# Side-chain substitutions in a minibinder for an ArsR-family regulator

The target is a DNA-binding transcriptional regulator of the ArsR family from Pseudomonadota, or possibly one domain of it.

Target sequence: MNADIMERAADQASELLKALANRHRLLIICQLIDGERSVGELAEFLDLRDSTVSQHLALLRKDGLVSARREAQTIFYSIASEPAREVLKTLYQAFCAPKSARTK

Starting minibinder, 70 residues: SPSSPEERAAVENMLIDFFVDLLAHLADGFAAWAEARRRGEGISRRTLRRLEREGRALERQRREIARARA

Folding the sequences together gives this model.
């Protein structure tokens, strides 16, 4: 792998990790692992105001980590970054999953 | 091992804080590596000391979580 590719990859990894390194943003995007959710659903789960969740989703969307889909009068968010999804799954598997869920 | 809702919530908060700090530390590491590559130099002594301090703090958090879950 040449030096330019490695430098770009490292910068991209750093930017993605910085975007995830916030308590509210991390909790929000973790709730999106299993599928899309509306602002109201996220706010209820996290016990946050809708406006607080919307502000974090705007930051995640600006960074390309989530995307929005309109359905009637409701906006649904989903993970838009496969690297972000894989990082979150790895953290869950390593630290949160029951030991019996692993195969040898 | 945590047996009450309060104890489980405390362990969960410790994990979330650890993940946030781990992600920030990794981000710092990748950024430092990329900058060193652009300059054609090694990572500065100041940056290495910061990364080492961050790493030690993370290891302490990990051990604390492991004890709380045991």
């Amino acid at each position: 792998m040449n030096a330019d590719i490695m430098e770009r990859a490292a910068d991209q990894a750093s930017e993605l990790l910085k975007a995830l390194a916030n308590r509210h943003r991390l909790l929000i995007i973790c709730q999106l692992i299993d599928g899309e959710r509306s602002v109201g659903e996220l706010a209820e789960f996290l016990d946050l105001r809708d406006s607080t969740v919307s502000q974090h989703l705007a930051l995640l969307r600006k960074d390309g980590l989530v995307s929005a889909r309109r359905e009637a009068q409701t906006i649904f968010y989903s993970i838009a970054s496969e690297p972000a999804r894989e990082v979150l799954k790895t953290l869950y598997q390593a630290f949160c999953a029951p030991k019996s869920a692993r195969t040898k | 091992s945590p047996s009450s809702p309060e104890e489980r919530a405390a362990v969960e908060n410790m994990l979330i804080d650890f993940f946030v700090d781990l992600l920030a530390h990794l981000a710092d590491g990748f950024a430092a590596w990329a900058e060193a590559r652009r300059r054609g130099e090694g990572i500065s002594r100041r940056t290495l000391r910061r990364l080492e301090r961050e790493g030690r703090a993370l290891e302490r958090q990990r051990r604390e979580i492991a004890r709380a879950r045991a």

Nothing here comes from experiment: the structures and the effects on binding are all computed predictions.

## The site

The site is mostly helical. It runs from target Met6 through Ala10, Ser14 and Leu17, crosses a loop at Ala21 and Asn22, and continues to Arg23, Leu26 and Leu27. Target Leu91, Phe95 and Cys96 add a neighbouring nonpolar surface.

The binder lays its first helix along this site, while its second helix contributes Arg69. Each mutant is made from the current lead, the best design so far, and compared with it. The starting design is the first lead.

## Val20Leu

Against the target, the Val20Leu form is predicted to perform far worse than the current lead. Binder Val20, in the first helix, rests against target Ala21, Asn22 and Arg23. Leucine is longer and branches farther from the backbone, so it may not fit against this loop. The mutant has no reliable modelled placement in which to check that idea.

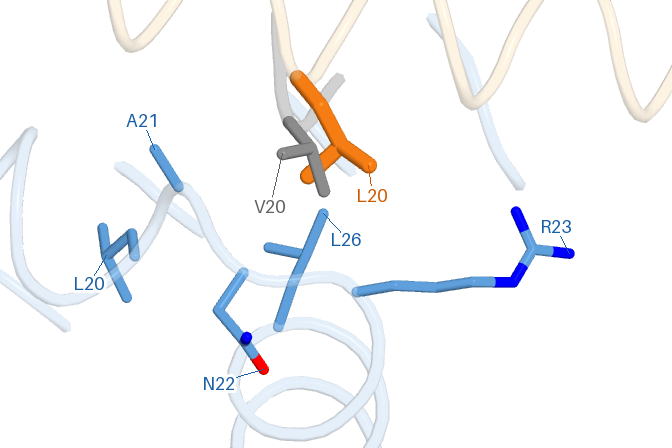
Val20Leu, with the old side chain in gray, the new one in orange, and target residues including Ala21, Asn22 and Arg23 in blue. The close-ups each come from a single predicted structure, whose polar contacts are dashed; a bond that most other predictions lack is treated as absent in the text.

## Asp17Tyr

Asp17Tyr leaves the design a weaker binder in the prediction. Asp17, in the binder's first helix, forms a salt bridge with target Arg23. Tyrosine still lies against that arginine but has no negative charge, and the ring contact apparently does not repay the lost charge pairing.

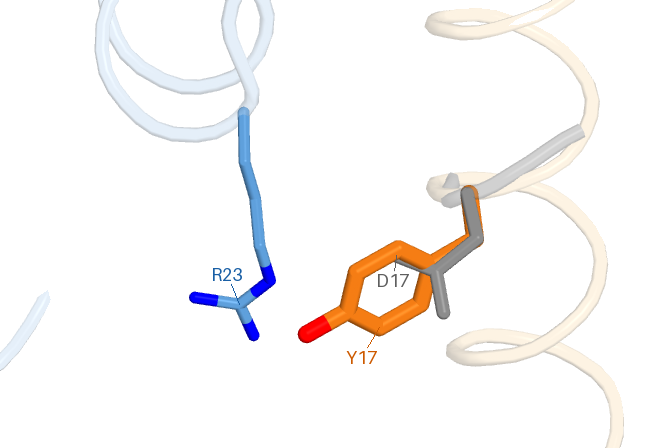
Asp17Tyr beside target Arg23.

## Ala34Leu

With Ala34Leu, the modelled complex seems more loosely bound. Binder Ala34, late in the first helix, only grazes target Glu7, Ala10 and Asp11. Leucine makes fuller contact with Glu7, but binder Ala27 loses its packing against target Ser14. Added bulk in one place may unseat the helix in another.

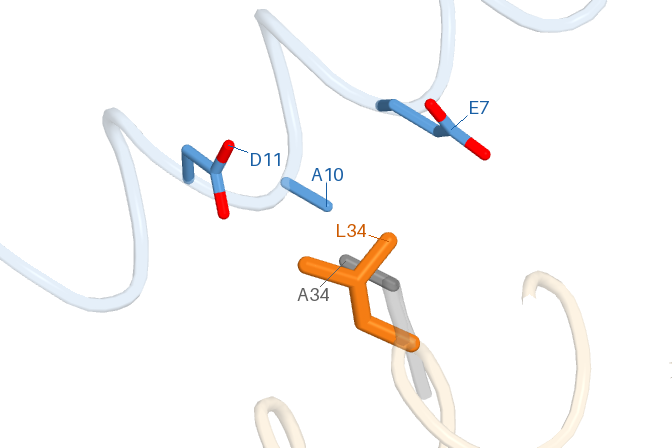
Ala34Leu with target Glu7, Ala10 and Asp11.

## Phe18Ile

The takeaway for Phe18Ile is that predicted binding deteriorates sharply. Phe18 reaches from the binder's first helix to target Phe95, whereas the mutant cannot be placed on the target with confidence. Isoleucine is also hydrophobic, so the reach or flat face of the ring probably matters.

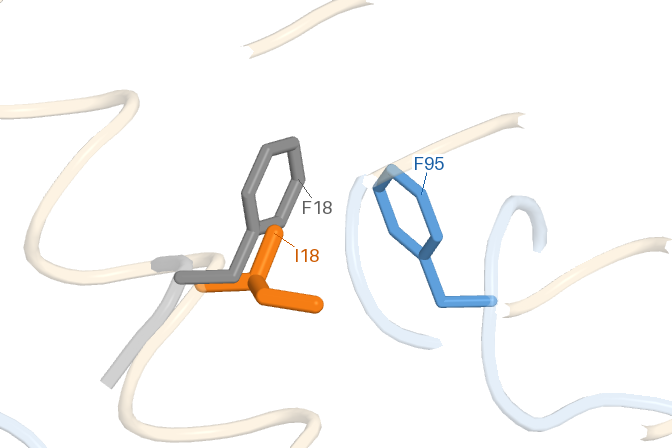
Phe18Ile beside target Phe95.

## Ala27Thr

The Ala27Thr form is computed to perform far worse than the current lead. Ala27, in the binder's first helix, nestles among target Ser14, Leu17 and Lys18, and its backbone hydrogen-bonds to Ser14. No dependable bound arrangement emerges with threonine. Where the backbone comes this close, there is probably little room beyond a methyl group.

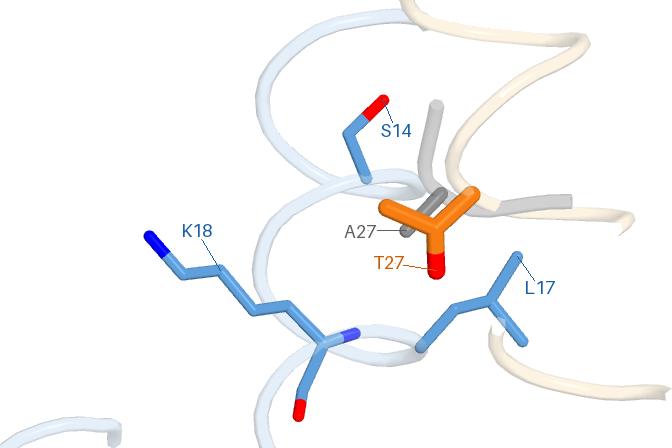
Ala27Thr with target Ser14, Leu17 and Lys18.

## Val20Ile

Val20Ile yields a weaker predicted binder. Isoleucine keeps valine's contacts with target Ala21, Asn22 and Arg23, so the contacts alone do not explain the loss. It also keeps valine's branching next to the backbone, which may be why it costs less than leucine. Both results suggest that an extra carbon is unwelcome here.

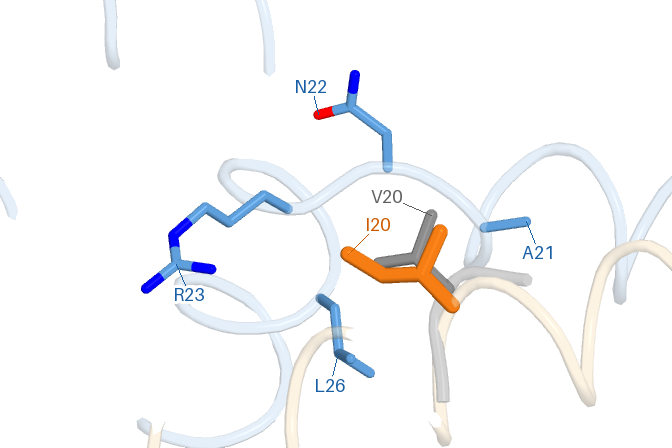
Val20Ile with target Ala21, Asn22, Arg23 and Leu26.

## Leu23Phe

With Leu23Phe, the modelled complex seems about as tightly bound, and the lead is unchanged. Binder Leu23, in the first helix, occupies a hydrophobic patch formed by target Leu20, Ala21, Leu26 and Leu91. Phenylalanine keeps these neighbours and also reaches target Leu17 and Leu88. The patch appears to have spare room, but touching more residues brings no clear gain.

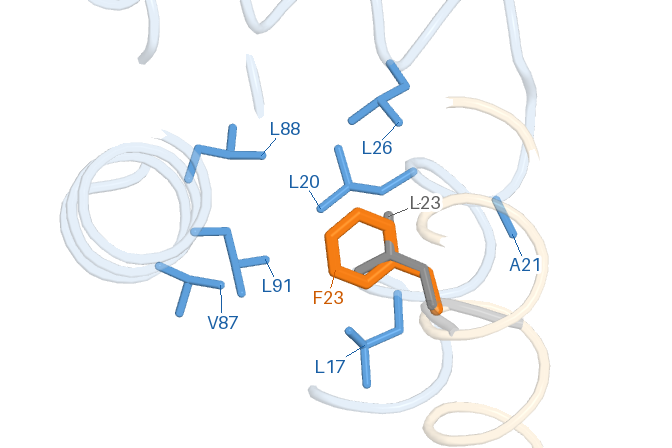
Leu23Phe among target Leu17, Leu20, Ala21, Leu26, Leu88 and Leu91.

## Ala27Val

For Ala27Val, the takeaway is a steep fall in predicted binding. Alanine's close fit against target Ser14, Leu17 and Lys18 gives way to an uncertain placement of the binder. Valine resembles threonine in shape but lacks its hydroxyl, so their shared result points to bulk or branching more than polarity.

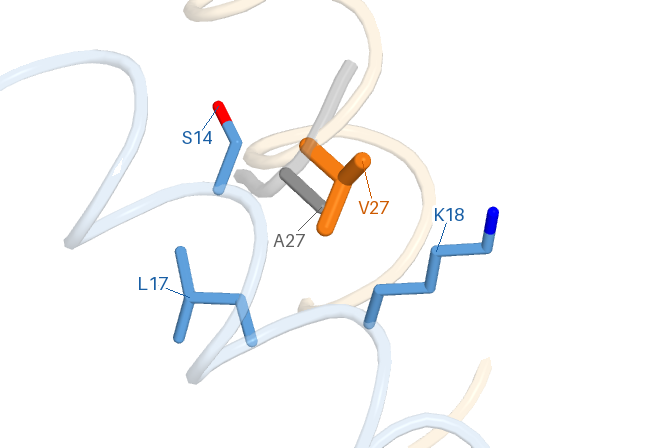
Ala27Val with target Ser14, Leu17 and Lys18.

## Arg69Lys

The Arg69Lys form is predicted to perform on a par with the current lead, which stays in place. From the binder's second helix, either side chain donates a hydrogen bond to the backbone of target Phe95. Both are long and positively charged, and either seems adequate for the job.

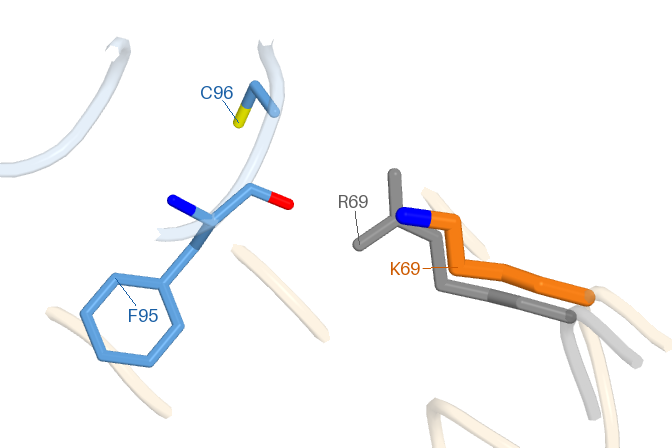
Arg69Lys near target Phe95 and Cys96.

## Arg38His

Arg38His is expected to make the design a weaker binder. Arg38, toward the end of the binder's first helix, lies along target Glu7 and forms a salt bridge with target Asp11. Histidine, shorter and mostly uncharged at neutral pH, loses the bridge and only brushes Glu7. Either loss could contribute.

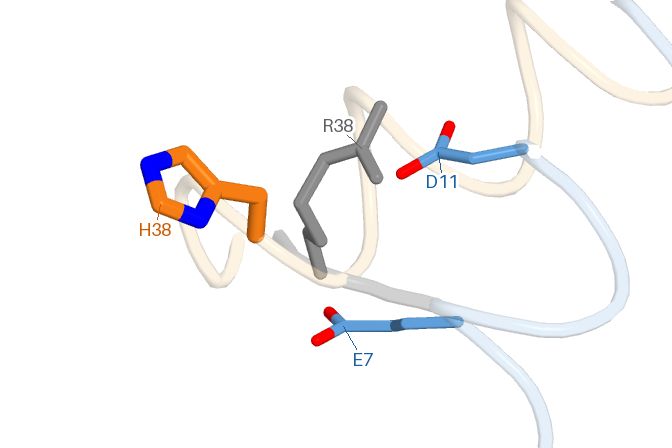
Arg38His with target Glu7 and Asp11.

## Arg38Val

With Arg38Val, the computed complex seems more loosely held. Valine preserves contact with target Glu7 but cannot pair with target Asp11. Histidine and valine both give up that salt bridge, which makes it the likeliest source of arginine's advantage.

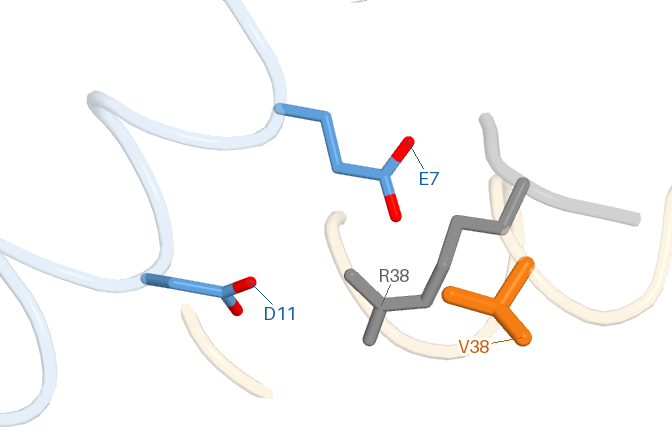
Arg38Val with target Glu7 and Asp11.

## Trp33Tyr

The takeaway for Trp33Tyr is that predicted binding improves greatly, and this mutant becomes the current lead. Trp33, in the binder's first helix, sits against target Met6 and Ala10, while tyrosine retains only Ala10. The contacts do not explain the gain. A smaller, more polar ring may sit more comfortably near the edge of the site, but that is conjecture.

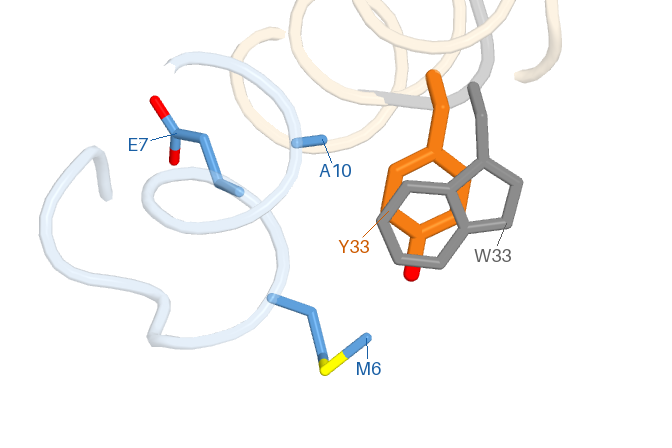
Trp33Tyr with target Met6, Glu7 and Ala10.

## Phe19Leu

The Phe19Leu form is predicted to perform better than the current lead and replaces it, so Trp33Tyr+Phe19Leu is carried forward. In the Trp33Tyr design, Phe19 of the binder's first helix touches target Leu91, Ala94 and Phe95. Leucine keeps Leu91 and Phe95.

The neighbours change too. Binder Leu22 now meets target Phe95, and contacts seen in the starting design return: binder Phe18 leans on Phe95, and binder Arg69 hydrogen-bonds to its backbone. The smaller side chain may let these residues settle around the target's ring.

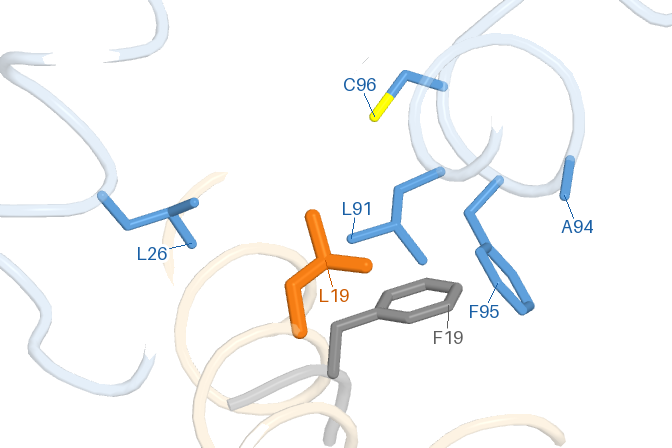
Phe19Leu with target Leu26, Leu91, Ala94, Phe95 and Cys96.

## Glu35Arg

Glu35Arg leaves a roughly equally good binder in the prediction and is not carried forward. At this position in the binder's first helix, neither residue makes a lasting contact with the target, which probably explains why even a charge reversal matters so little.

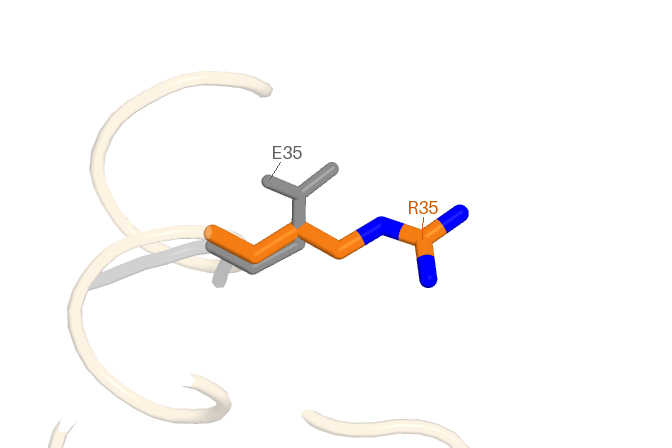
Glu35Arg, with no target residue near enough to be drawn.

## Ala27Lys

With Ala27Lys, the complex is predicted to be far more loosely bound. Alanine fits closely against target Ser14, Leu17 and Lys18, but the lysine mutant has no trustworthy placement. Repulsion from Lys18 could contribute. Still, lysine is unbranched, so size is the simplest explanation that also covers threonine and valine.

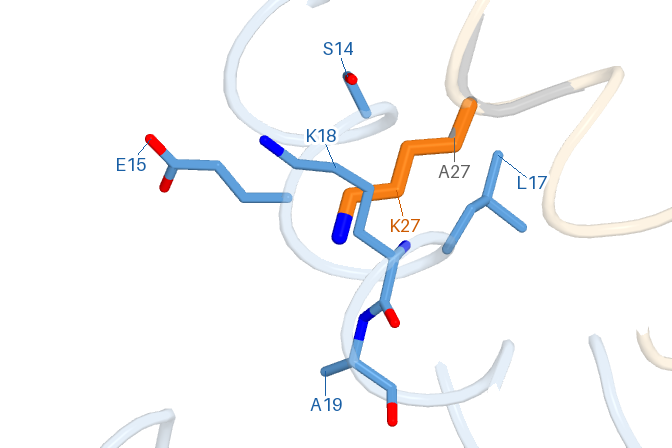
Ala27Lys laid onto the earlier design's pose, with target residues including Ser14, Leu17 and Lys18.

## Phe30Arg

For Phe30Arg, the takeaway is that computed binding deteriorates severely. Phe30, in the binder's first helix, covers target Ala10, Ala13, Ser14 and Leu17, a largely nonpolar surface whose small residues leave room for a ring. With arginine, the binder's position becomes uncertain. Losing the ring and bringing a charge to this surface are both plausible causes.

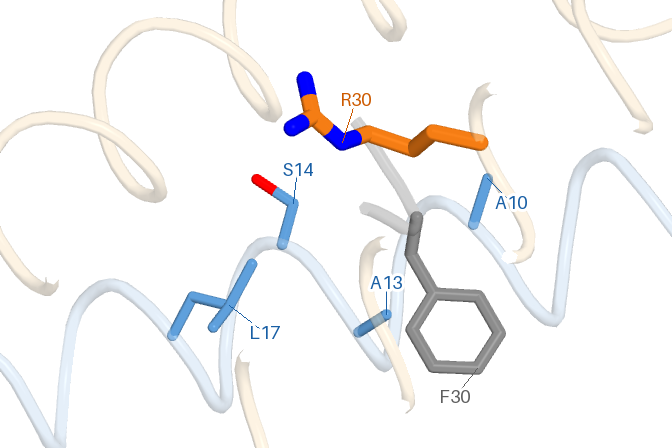
Phe30Arg with target Ala10, Ala13, Ser14 and Leu17.

## The resulting design

The best design overall is Phe19Leu+Trp33Tyr, which is predicted to bind far better than the starting design.

Final sequence: SPSSPEERAAVENMLIDFLVDLLAHLADGFAAYAEARRRGEGISRRTLRRLEREGRALERQRREIARARA

Its interface is modelled with confidence. Here binder Tyr33 touches target Met6 as well as Ala10, and binder Leu15 meets target Phe95 and Cys96. Binder Arg37 forms a salt bridge with target Asp4, while binder Arg38 pairs with target Glu7 and Asp11.

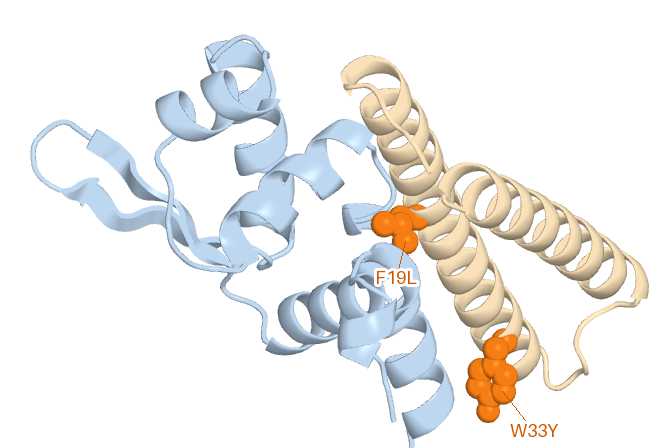
The final complex, with the target in pale blue, the binder in pale orange, and the side chains changed by Phe19Leu+Trp33Tyr as orange spheres.

## What this target wants from a binder

The predictions favor a helix with a closely fitted nonpolar face and charge pairs on either side of it. On the binder, that face calls for alanine at 27, valine at 20, and phenylalanine at 18 and 30. Position 23 accepts leucine or phenylalanine. Somewhat smaller side chains are favored at 33, where tyrosine outperforms tryptophan, and at 19, where leucine outperforms phenylalanine when Tyr33 is present.

For the charge pairs, the predictions favor binder Asp17 opposite target Arg23 and binder Arg38 opposite target Glu7 and Asp11. Either arginine or lysine at binder position 69 can reach the backbone of target Phe95, and position 35 tolerates either charge.

The changes to avoid are extra bulk at binder positions 20, 27 and 34, loss of the rings at 18 and 30, and removal of the salt bridges at 17 and 38. Against this target, predicted binding seems to depend more on how well each side chain fits than on how many neighbours it touches.